# Designing an antibody against a 4Fe-4S ferredoxin

The target is a 4Fe-4S ferredoxin from Bacillota, a kind of iron-sulfur protein that carries electrons. Its binding site combines a nonpolar patch with charged side chains across helices, strands and loops.

Target sequence, possibly a single domain: MVGHSELKDRSEATTSTADQDQRFSVERWATARGSWTLFPELCKGCGLCIERCPVDVIKWSPELGAYGTNRVTVKAEGCITCKICAYYCPDAAISVTVR

Starting antibody Fv: VH: QVQLKQSDAELVKPGASVKISCKASGYIFYDRAIHWVKQKPEQGLDWIGYIIPLFGYIKYNEKFKDKVTLTADKSSSTASMHLNSLTSEDSAVYFCKRKHTTQYYWGQGTTLTVSS VL: DILMTQSHKFMSTSVGDRVSITCKASQDVEGDIAWYQQKPGRSPKVLIYSASKRYTGVPDRFTGSGSGTDFTLTISNVQSEDLTDYFCQQYDYQTQTFGVGTKLELK

Modelled complex:
Amino acid sequence: MVGHSELKDRSEATTSTADQDQRFSVERWATARGSWTLFPELCKGCGLCIERCPVDVIKWSPELGAYGTNRVTVKAEGCITCKICAYYCPDAAISVTVR
Amino acid sequence: QVQLKQSDAELVKPGASVKISCKASGYIFYDRAIHWVKQKPEQGLDWIGYIIPLFGYIKYNEKFKDKVTLTADKSSSTASMHLNSLTSEDSAVYFCKRKHTTQYYWGQGTTLTVSS
Amino acid sequence: DILMTQSHKFMSTSVGDRVSITCKASQDVEGDIAWYQQKPGRSPKVLIYSASKRYTGVPDRFTGSGSGTDFTLTISNVQSEDLTDYFCQQYDYQTQTFGVGTKLELK
């Protein structure tokens, strides 16, 4: 196997619009043990999740949020799915699930 | 002030084992990953792995998986790295490091010399 | 593993000069690059993170730039205390890897 390392490919997210009920846009990354999901329309760019991540895999996105504010993204392959970021997010913009 | 104080230099014989410690002070020890890094003379740095004391979670670089065991003791705020079956290739300076707020803090380094 | 290559092991300069140290990643690292200064017998000191952001207390003569796979640490107005080792690091996905370093010497 000589292709891209798992590290490079882990930065890609799947995005979807909730087709059936017009909820928030979601950006979801697969992690080793589950998924890390951002609701960009809820993220107000406070940075608390970046400060609290035990493994420092949450960073500022080069893209702005839904209202032109800063938003975060994740390097999902380093994520241990501990849910600390979701617990501390004051805007409920992050969801972490374990499979 | 956050400080990471590492144990003193070690001189050991091949085949022995050694434990290098890293004591954190100034902040809560157990909720962040503590990383270990190896630096050989005239060579680059190798990342060894990390431990998160709060969860007991450990990630090893596969290169070191059979050489190194990481532990942490919350009551003494000390992370430790055990190296087994020492050879001259293990002679290096070993650093612990961790993030606090926006900065990474490094220990002062522990020199390990494995001499036949 | 992501290989970090610093093409020059040694670079000669003079006090007051401007010097640029380069680092190339074997694949796109999305700007997750740190630059370190290390003096003999001392632990590494972080200068730059996120490719271009200066850590607190680092003089503004140190500037990071670049994106994708190509990154540069620039030191303007070199001071005598800057004549030491510098290395890059990609941090963090599953592993961390480091460049082997560039030693900045007096011309």
């Amino acid at each position: 196997m000589v292709g891209h390392s798992e590290l490079k490919d882990r930065s890609e997210a799947t995005t979807s619009t909730a087709d059936q009920d017009q909820r928030f846009s979601v950006e979801r990354w697969a992690t080793a043990r589950g998924s890390w999901t951002l609701f960009p329309e809820l993220c107000k760019g406070c940075g608390l999740c970046i400060e609290r991540c035990p493994v420092d895999v949450i960073k500022w996105s080069p893209e702005l949020g839904a209202y032109g504010t800063n938003r975060v993204t994740v390097k999902a392959e380093g994520c241990i799915t501990c849910k600390i970021c979701a617990y501390y997010c004051p805007d409920a913009a992050i969801s972490v699930t374990v499979r | 002030q956050v400080q990471l104080k590492q144990s003193d230099a070690e001189l050991v014989k091949p085949g022995a084992s050694v434990k290098i410690s890293c004591k954190a002070s100034g902040y809560i020890f157990y909720d962040r990953a503590i990383h270990w890094v190896k630096q050989k003379p005239e060579q680059g740095l190798d990342w060894i792995g990390y431990i998160i004391p709060l969860f007991g979670y450990i990630k090893y670089n596969e290169k070191f998986k059979d050489k190194v065991t990481l532990t942490a003791d919350k009551s003494s705020s000390t992370a430790s790295m055990h190296l087994n079956s020492l050879t001259s290739e293990d002679s290096a300076v070993y650093f612990c490091k961790r993030k606090h707020t926006t900065q990474y803090y490094w220990g002062q380094g522990t020199t390990l010399t494995v001499s036949s | 593993d992501i290989l970090m290559t610093q093409s020059h092991k040694f670079m000669s300069t003079s006090v007051g000069d401007r010097v640029s140290i380069t680092c190339k990643a074997s694949q796109d690292v999305e700007g997750d690059i740190a630059w370190y200064q290390q003096k003999p017998g001392r632990s590494p000191k972080v200068l730059i993170y996120s490719a271009s952001k200066r850590y607190t207390g680092v003089p503004d003569r140190f500037t990071g730039s670049g994106s994708g796979t190509d990154f540069t640490l620039t030191i303007s107005n070199v001071q005598s205390e800057d004549l030491t080792d510098y290395f890059c690091q990609q941090y963090d996905y599953q592993t961390q890897t480091f460049g082997v370093g560039t030693k900045l010497e007096l011309k």

Every structure and binding outcome here is calculated, with no assay behind it. Residues are numbered sequentially along each chain. Antibody residues are labelled heavy-chain or light-chain, and each candidate is compared with the template, the best design so far.

## Light-chain D92Y

Does tyrosine suit this CDR-L3 position better than aspartate?

Prediction: D92Y is expected to enhance affinity and becomes the template. Salt bridges to target Arg10 and Lys75 give way to glancing contacts with Lys59 and Lys75. Light-chain Tyr91 gains a backbone hydrogen bond to Lys75, which may help compensate.

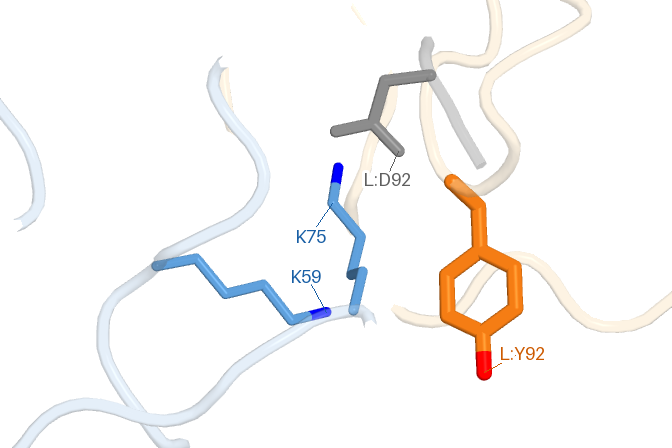
Light-chain D92Y near target Lys59 and Lys75, with the old side chain gray, the new one orange and target residues blue. Dashes in these pictures mark polar contacts in a single prediction; the description keeps to bonds found in a majority of the models.

## Light-chain Y92L

Can leucine replace the new tyrosine?

Prediction: Y92L scores far below the template. Leucine only grazes target Lys75, and contacts with Val55 and Glu77 loosen elsewhere. Hydrophobicity alone seems insufficient here.

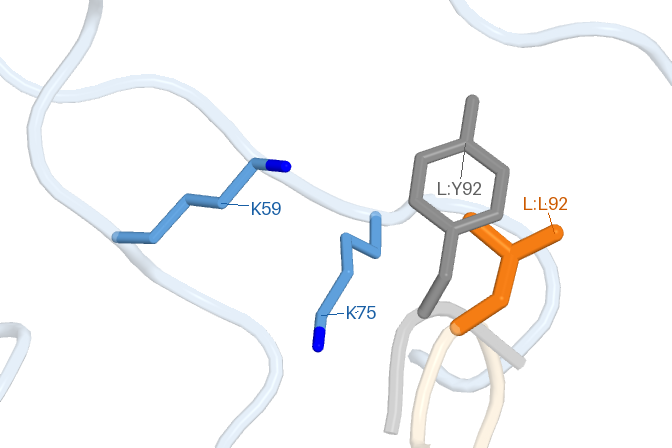
Light-chain Y92L beside target Lys59 and Lys75.

## Light-chain D32Q

What does a neutral amide do in CDR-L1?

Prediction: D32Q is strongly disfavored by the calculation. Aspartate forms salt bridges with target Lys59 and Lys75, whereas glutamine only hydrogen-bonds to Lys75. The lost charge probably matters, though heavy-chain bonds to target Asp56 also disappear.

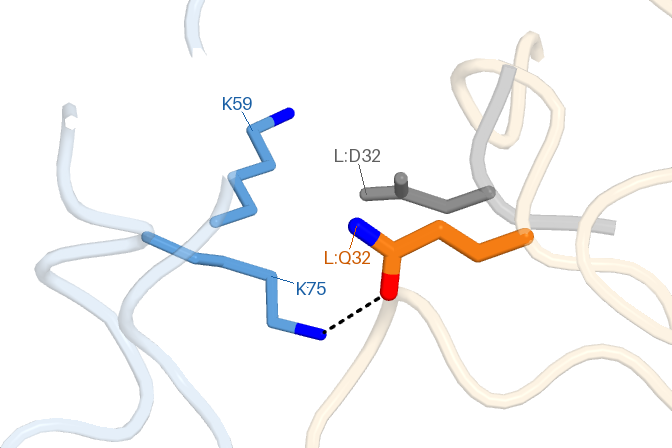
Light-chain D32Q with target Lys59 and Lys75.

## Heavy-chain F55W

How does a larger ring fare in CDR-H2?

Prediction: F55W scores about level with the template, which stays. Phenylalanine rests against target Cys82 and Ile84, tryptophan against Pro54 and Ile84. The extra bulk apparently just trades contacts.

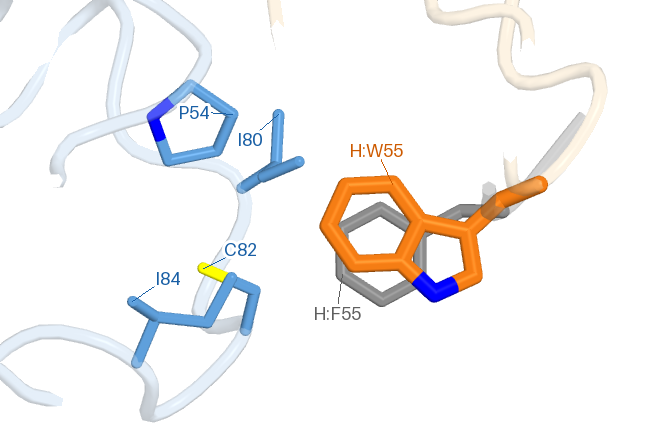
Heavy-chain F55W among target Pro54, Ile80, Cys82 and Ile84.

## Heavy-chain Y104F

Does this CDR-H3 hydroxyl matter?

Prediction: Y104F is expected to leave affinity essentially unchanged and is not kept. Tyrosine hydrogen-bonds to target Asp56, while phenylalanine makes no lasting contact. That bond looks dispensable.

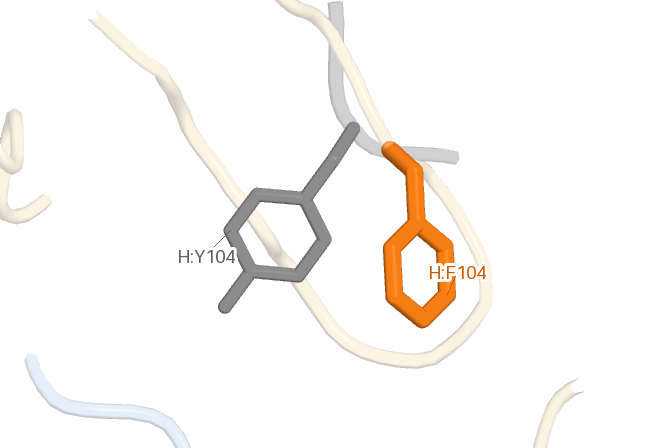
Heavy-chain Y104F, with no target residue near enough to draw.

## Heavy-chain R32K

What happens when lysine replaces arginine in CDR-H1?

Prediction: R32K is computed to be neutral, so arginine stays. Lysine preserves the hydrogen bond to target Glu51's backbone and adds contact with Pro54. Gains and losses around target Asp56 may cancel.

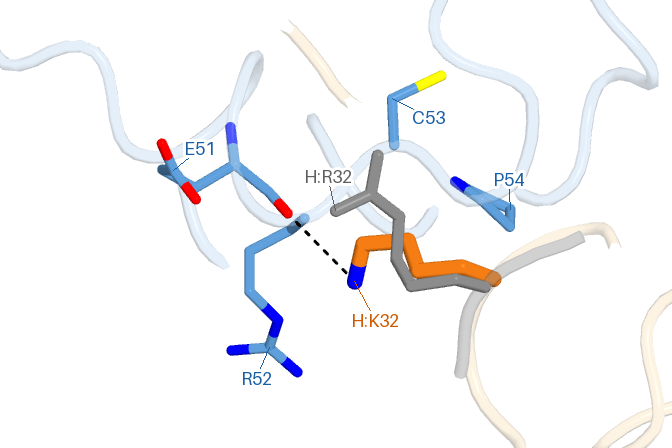
Heavy-chain R32K alongside target Glu51, Arg52, Cys53 and Pro54.

## Heavy-chain Y50F

What does removing a CDR-H2 hydroxyl do?

Prediction: Y50F underperforms in silico. Either ring lies against target Val55, so local packing does not explain the drop. The effect may be indirect, since heavy-chain Lys99 loses its salt bridge to target Asp56.

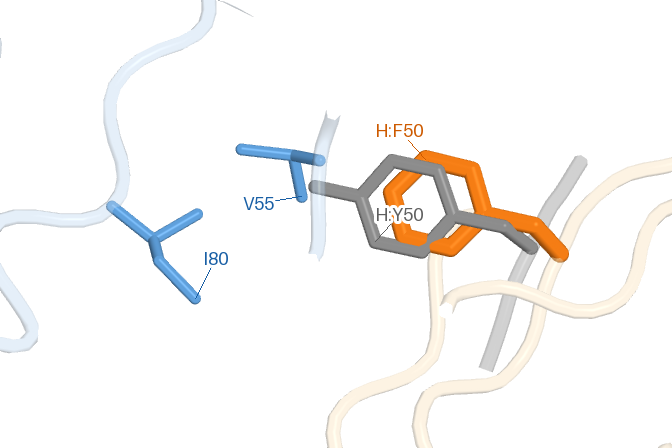
Heavy-chain Y50F near target Val55 and Ile80.

## Light-chain D32S

Would a small polar residue serve in CDR-L1?

Prediction: D32S is expected to reduce affinity. Serine merely brushes target Lys59 and Lys75, losing the salt bridges. As with glutamine, polarity seems a poor replacement for negative charge.

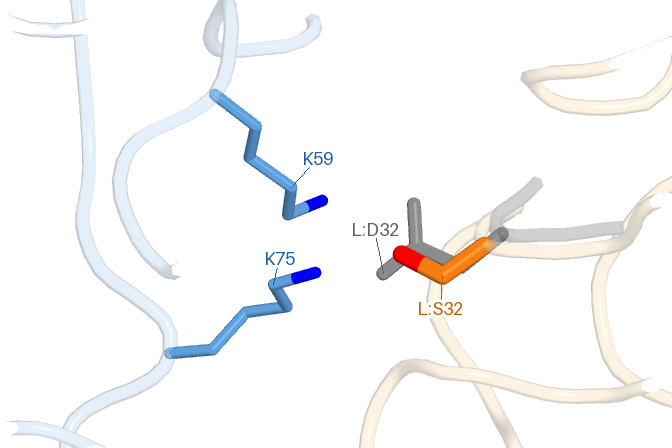
Light-chain D32S facing target Lys59 and Lys75.

## Light-chain E30D

What comes of shortening this CDR-L1 acid?

Prediction: E30D is favored by the calculation and joins the template. Aspartate retains the salt bridge to target Lys59 and adds a backbone hydrogen bond to it. The shorter side chain may draw the loop into a better position.

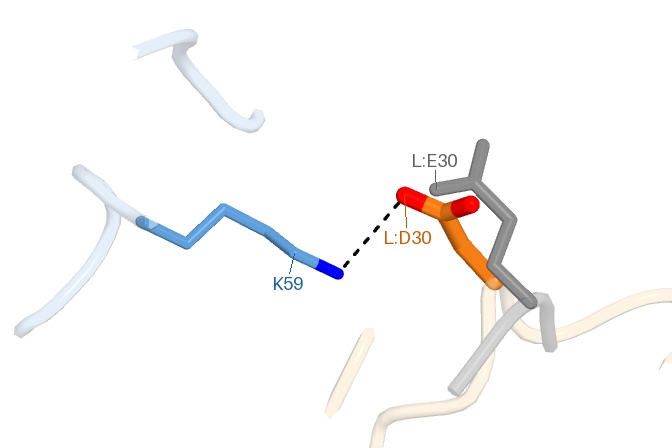
Light-chain E30D next to target Lys59.

## Heavy-chain F55L with light-chain D28T and D32Y

How do these substitutions fare together?

Prediction: The candidate is computed to be highly unfavorable. The pose shifts, with heavy-chain Leu55 still against target Cys82 and Ile84. Light-chain Thr28 loses a backbone hydrogen bond to target His4. Light-chain Tyr32 hydrogen-bonds to Lys59 but gives up the salt bridges, a plausible cause that this combination cannot isolate.

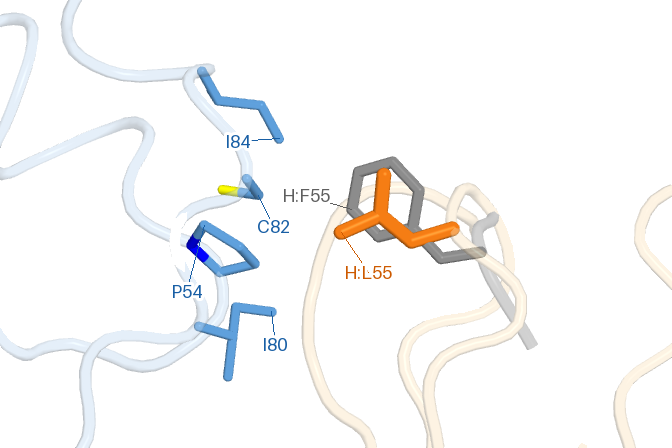
Heavy-chain F55L amid target Pro54, Ile80, Cys82 and Ile84.

## Light-chain Y92D

What if the original aspartate returns to CDR-L3?

Prediction: Y92D scores well below the template, by a wide margin. Salt bridges to target Arg10 and Lys75 return, replacing tyrosine's packing against Lys75. However, light-chain Asp32 loses packing against Lys59, and light-chain Gln94 loses its backbone bond to target Glu77. Tyrosine may matter by positioning its neighbors.

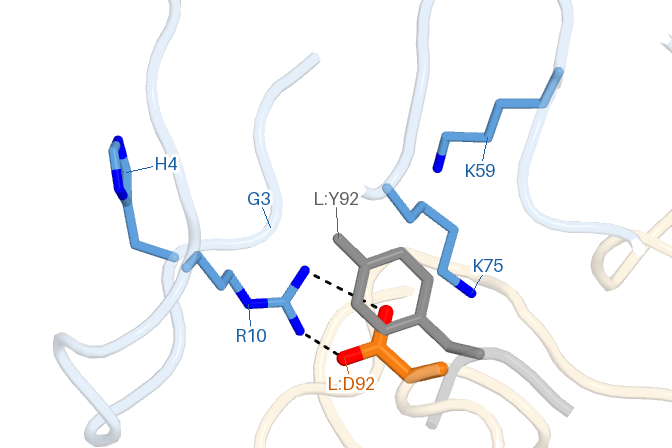
Light-chain Y92D with target residues including Arg10, Lys59 and Lys75.

## Heavy-chain R32S

What happens with a short, uncharged side chain in CDR-H1?

Prediction: R32S is disfavored by the calculation. It removes a positive charge near target Arg52, but also the packing there and the hydrogen bond to Glu51's backbone. The pose moves, and serine only skims Pro54, apparently lacking the reach of arginine or lysine.

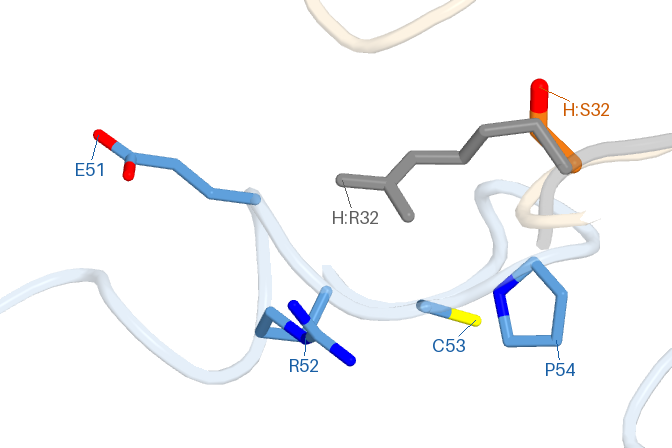
Heavy-chain R32S beside target Glu51, Arg52, Cys53 and Pro54.

## Heavy-chain F55L

What does this leucine do alone?

Prediction: F55L performs on a par with the template and is not adopted. Packing against target Cys82 and Ile84 softens into light contacts across the nonpolar patch. The position seems tolerant, pointing to the light-chain substitutions in the earlier combination's decline.

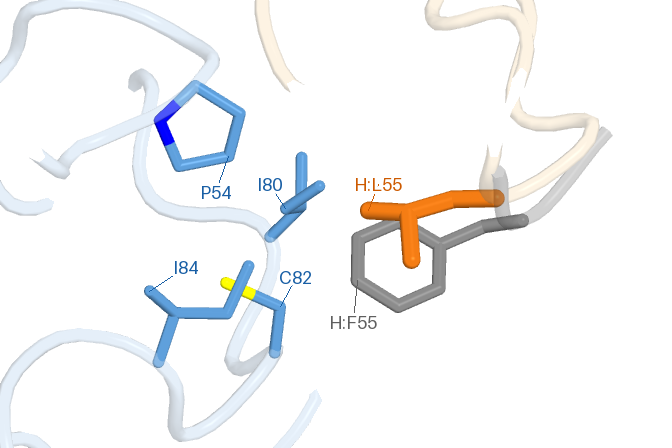
Heavy-chain F55L by target Pro54, Ile80, Cys82 and Ile84.

## Light-chain Q94T

How does threonine compare with glutamine in CDR-L3?

Prediction: Q94T outperforms the template in silico and is carried forward. In an adjusted pose, threonine keeps the backbone hydrogen bond to target Glu77 and adds a side-chain bond, while light-chain Tyr93 settles against that residue. A hydroxyl close to the backbone seems well placed here.

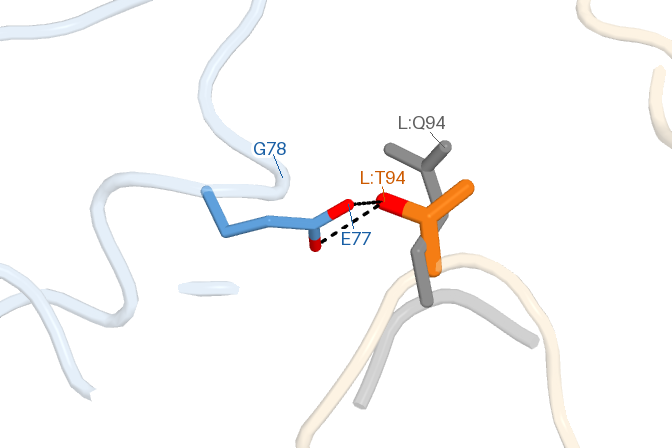
Light-chain Q94T near target Glu77 and Gly78.

## Heavy-chain F29D and R32D with light-chain D30Q

What follows from redistributing charge in CDR-H1 and CDR-L1?

Prediction: The candidate is expected to reduce affinity sharply. Heavy-chain Asp29 gains a salt bridge to target Arg52, but heavy-chain Asp32 loses contact with Glu51 and Arg52. Light-chain Gln30 forfeits salt bridges to target Arg10 and Lys59. The pose shifts, and bonds to Pro54 and Lys75 break. No substitution can be singled out.

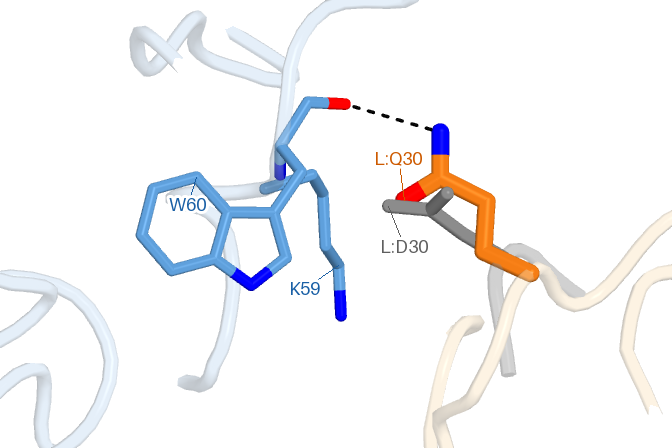
Light-chain D30Q beside target Lys59 and Trp60.

## Light-chain D32W

How does a large aromatic fare in CDR-L1?

Prediction: D32W is computed to be very unfavorable. In a shifted pose, tryptophan spreads over target Val57, Ile58, Lys59 and Lys75. Broader packing apparently cannot replace aspartate's salt bridges to the lysines.

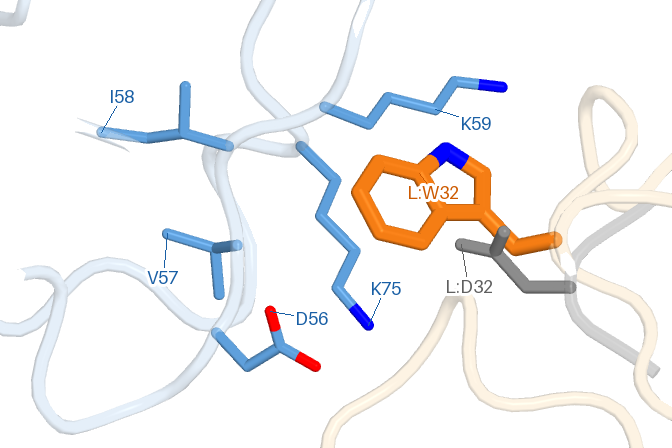
Light-chain D32W against target Asp56, Val57, Ile58, Lys59 and Lys75.

## Heavy-chain R32Y, I52V and F55L

What do these CDR-H1 and CDR-H2 substitutions do together?

Prediction: The candidate scores above the template and replaces it. Heavy-chain Tyr32 keeps the hydrogen bond to target Glu51's backbone and lies along Arg52, Cys53 and Pro54. Heavy-chain Val52 retains contact with Pro54, while heavy-chain Leu55 leaves Ile84 and sits loosely on the patch. Tyrosine's reach without positive charge could explain the gain, but its contribution is not isolated.

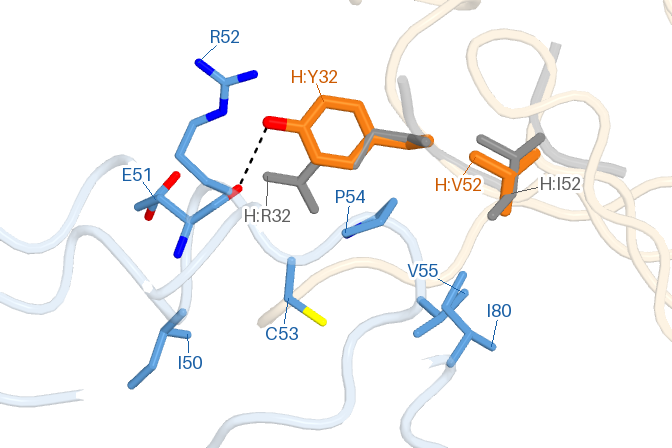
Heavy-chain R32Y and I52V with target residues including Glu51, Arg52, Cys53 and Pro54.

## The resulting design

The best design carries heavy-chain R32Y, I52V and F55L with light-chain E30D, D92Y and Q94T. It scores far above the start, with a confidently modelled interface.

Final sequence: VH: QVQLKQSDAELVKPGASVKISCKASGYIFYDYAIHWVKQKPEQGLDWIGYIVPLLGYIKYNEKFKDKVTLTADKSSSTASMHLNSLTSEDSAVYFCKRKHTTQYYWGQGTTLTVSS VL: DILMTQSHKFMSTSVGDRVSITCKASQDVDGDIAWYQQKPGRSPKVLIYSASKRYTGVPDRFTGSGSGTDFTLTISNVQSEDLTDYFCQQYYYTTQTFGVGTKLELK

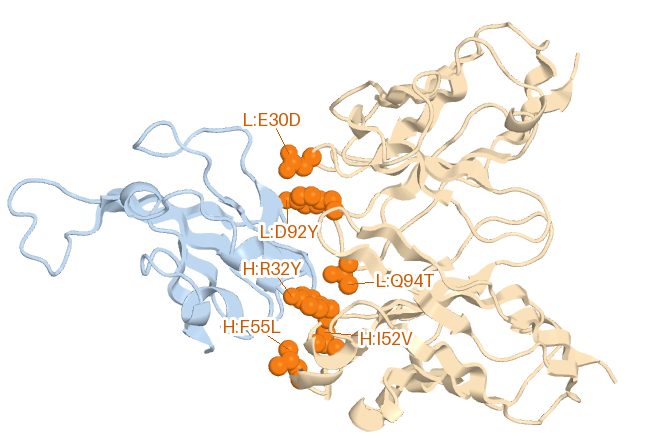
The final complex, with the target pale blue, the antibody pale orange and altered side chains as orange spheres.

## What this target wants

Facing target Lys59 and Lys75, the predictions favor aspartates at light-chain positions 30 and 32, but tyrosine at 92. Target Glu77 suits threonine at light-chain 94.

Along target Glu51 to Pro54, they favor a long hydrogen-bond donor at heavy-chain 32, tyrosine in the best design. Heavy-chain Tyr50 covers target Val55, while heavy-chain 55 tolerates varied hydrophobic residues. Heavy-chain Asp31 and Lys99 retain salt bridges to target Arg52 and Asp56, respectively, though neither is varied.

The calculations argue against removing the charge at light-chain 32, placing leucine or aspartate at light-chain 92, shrinking heavy-chain 32 to serine, or stripping the hydroxyl from heavy-chain Tyr50.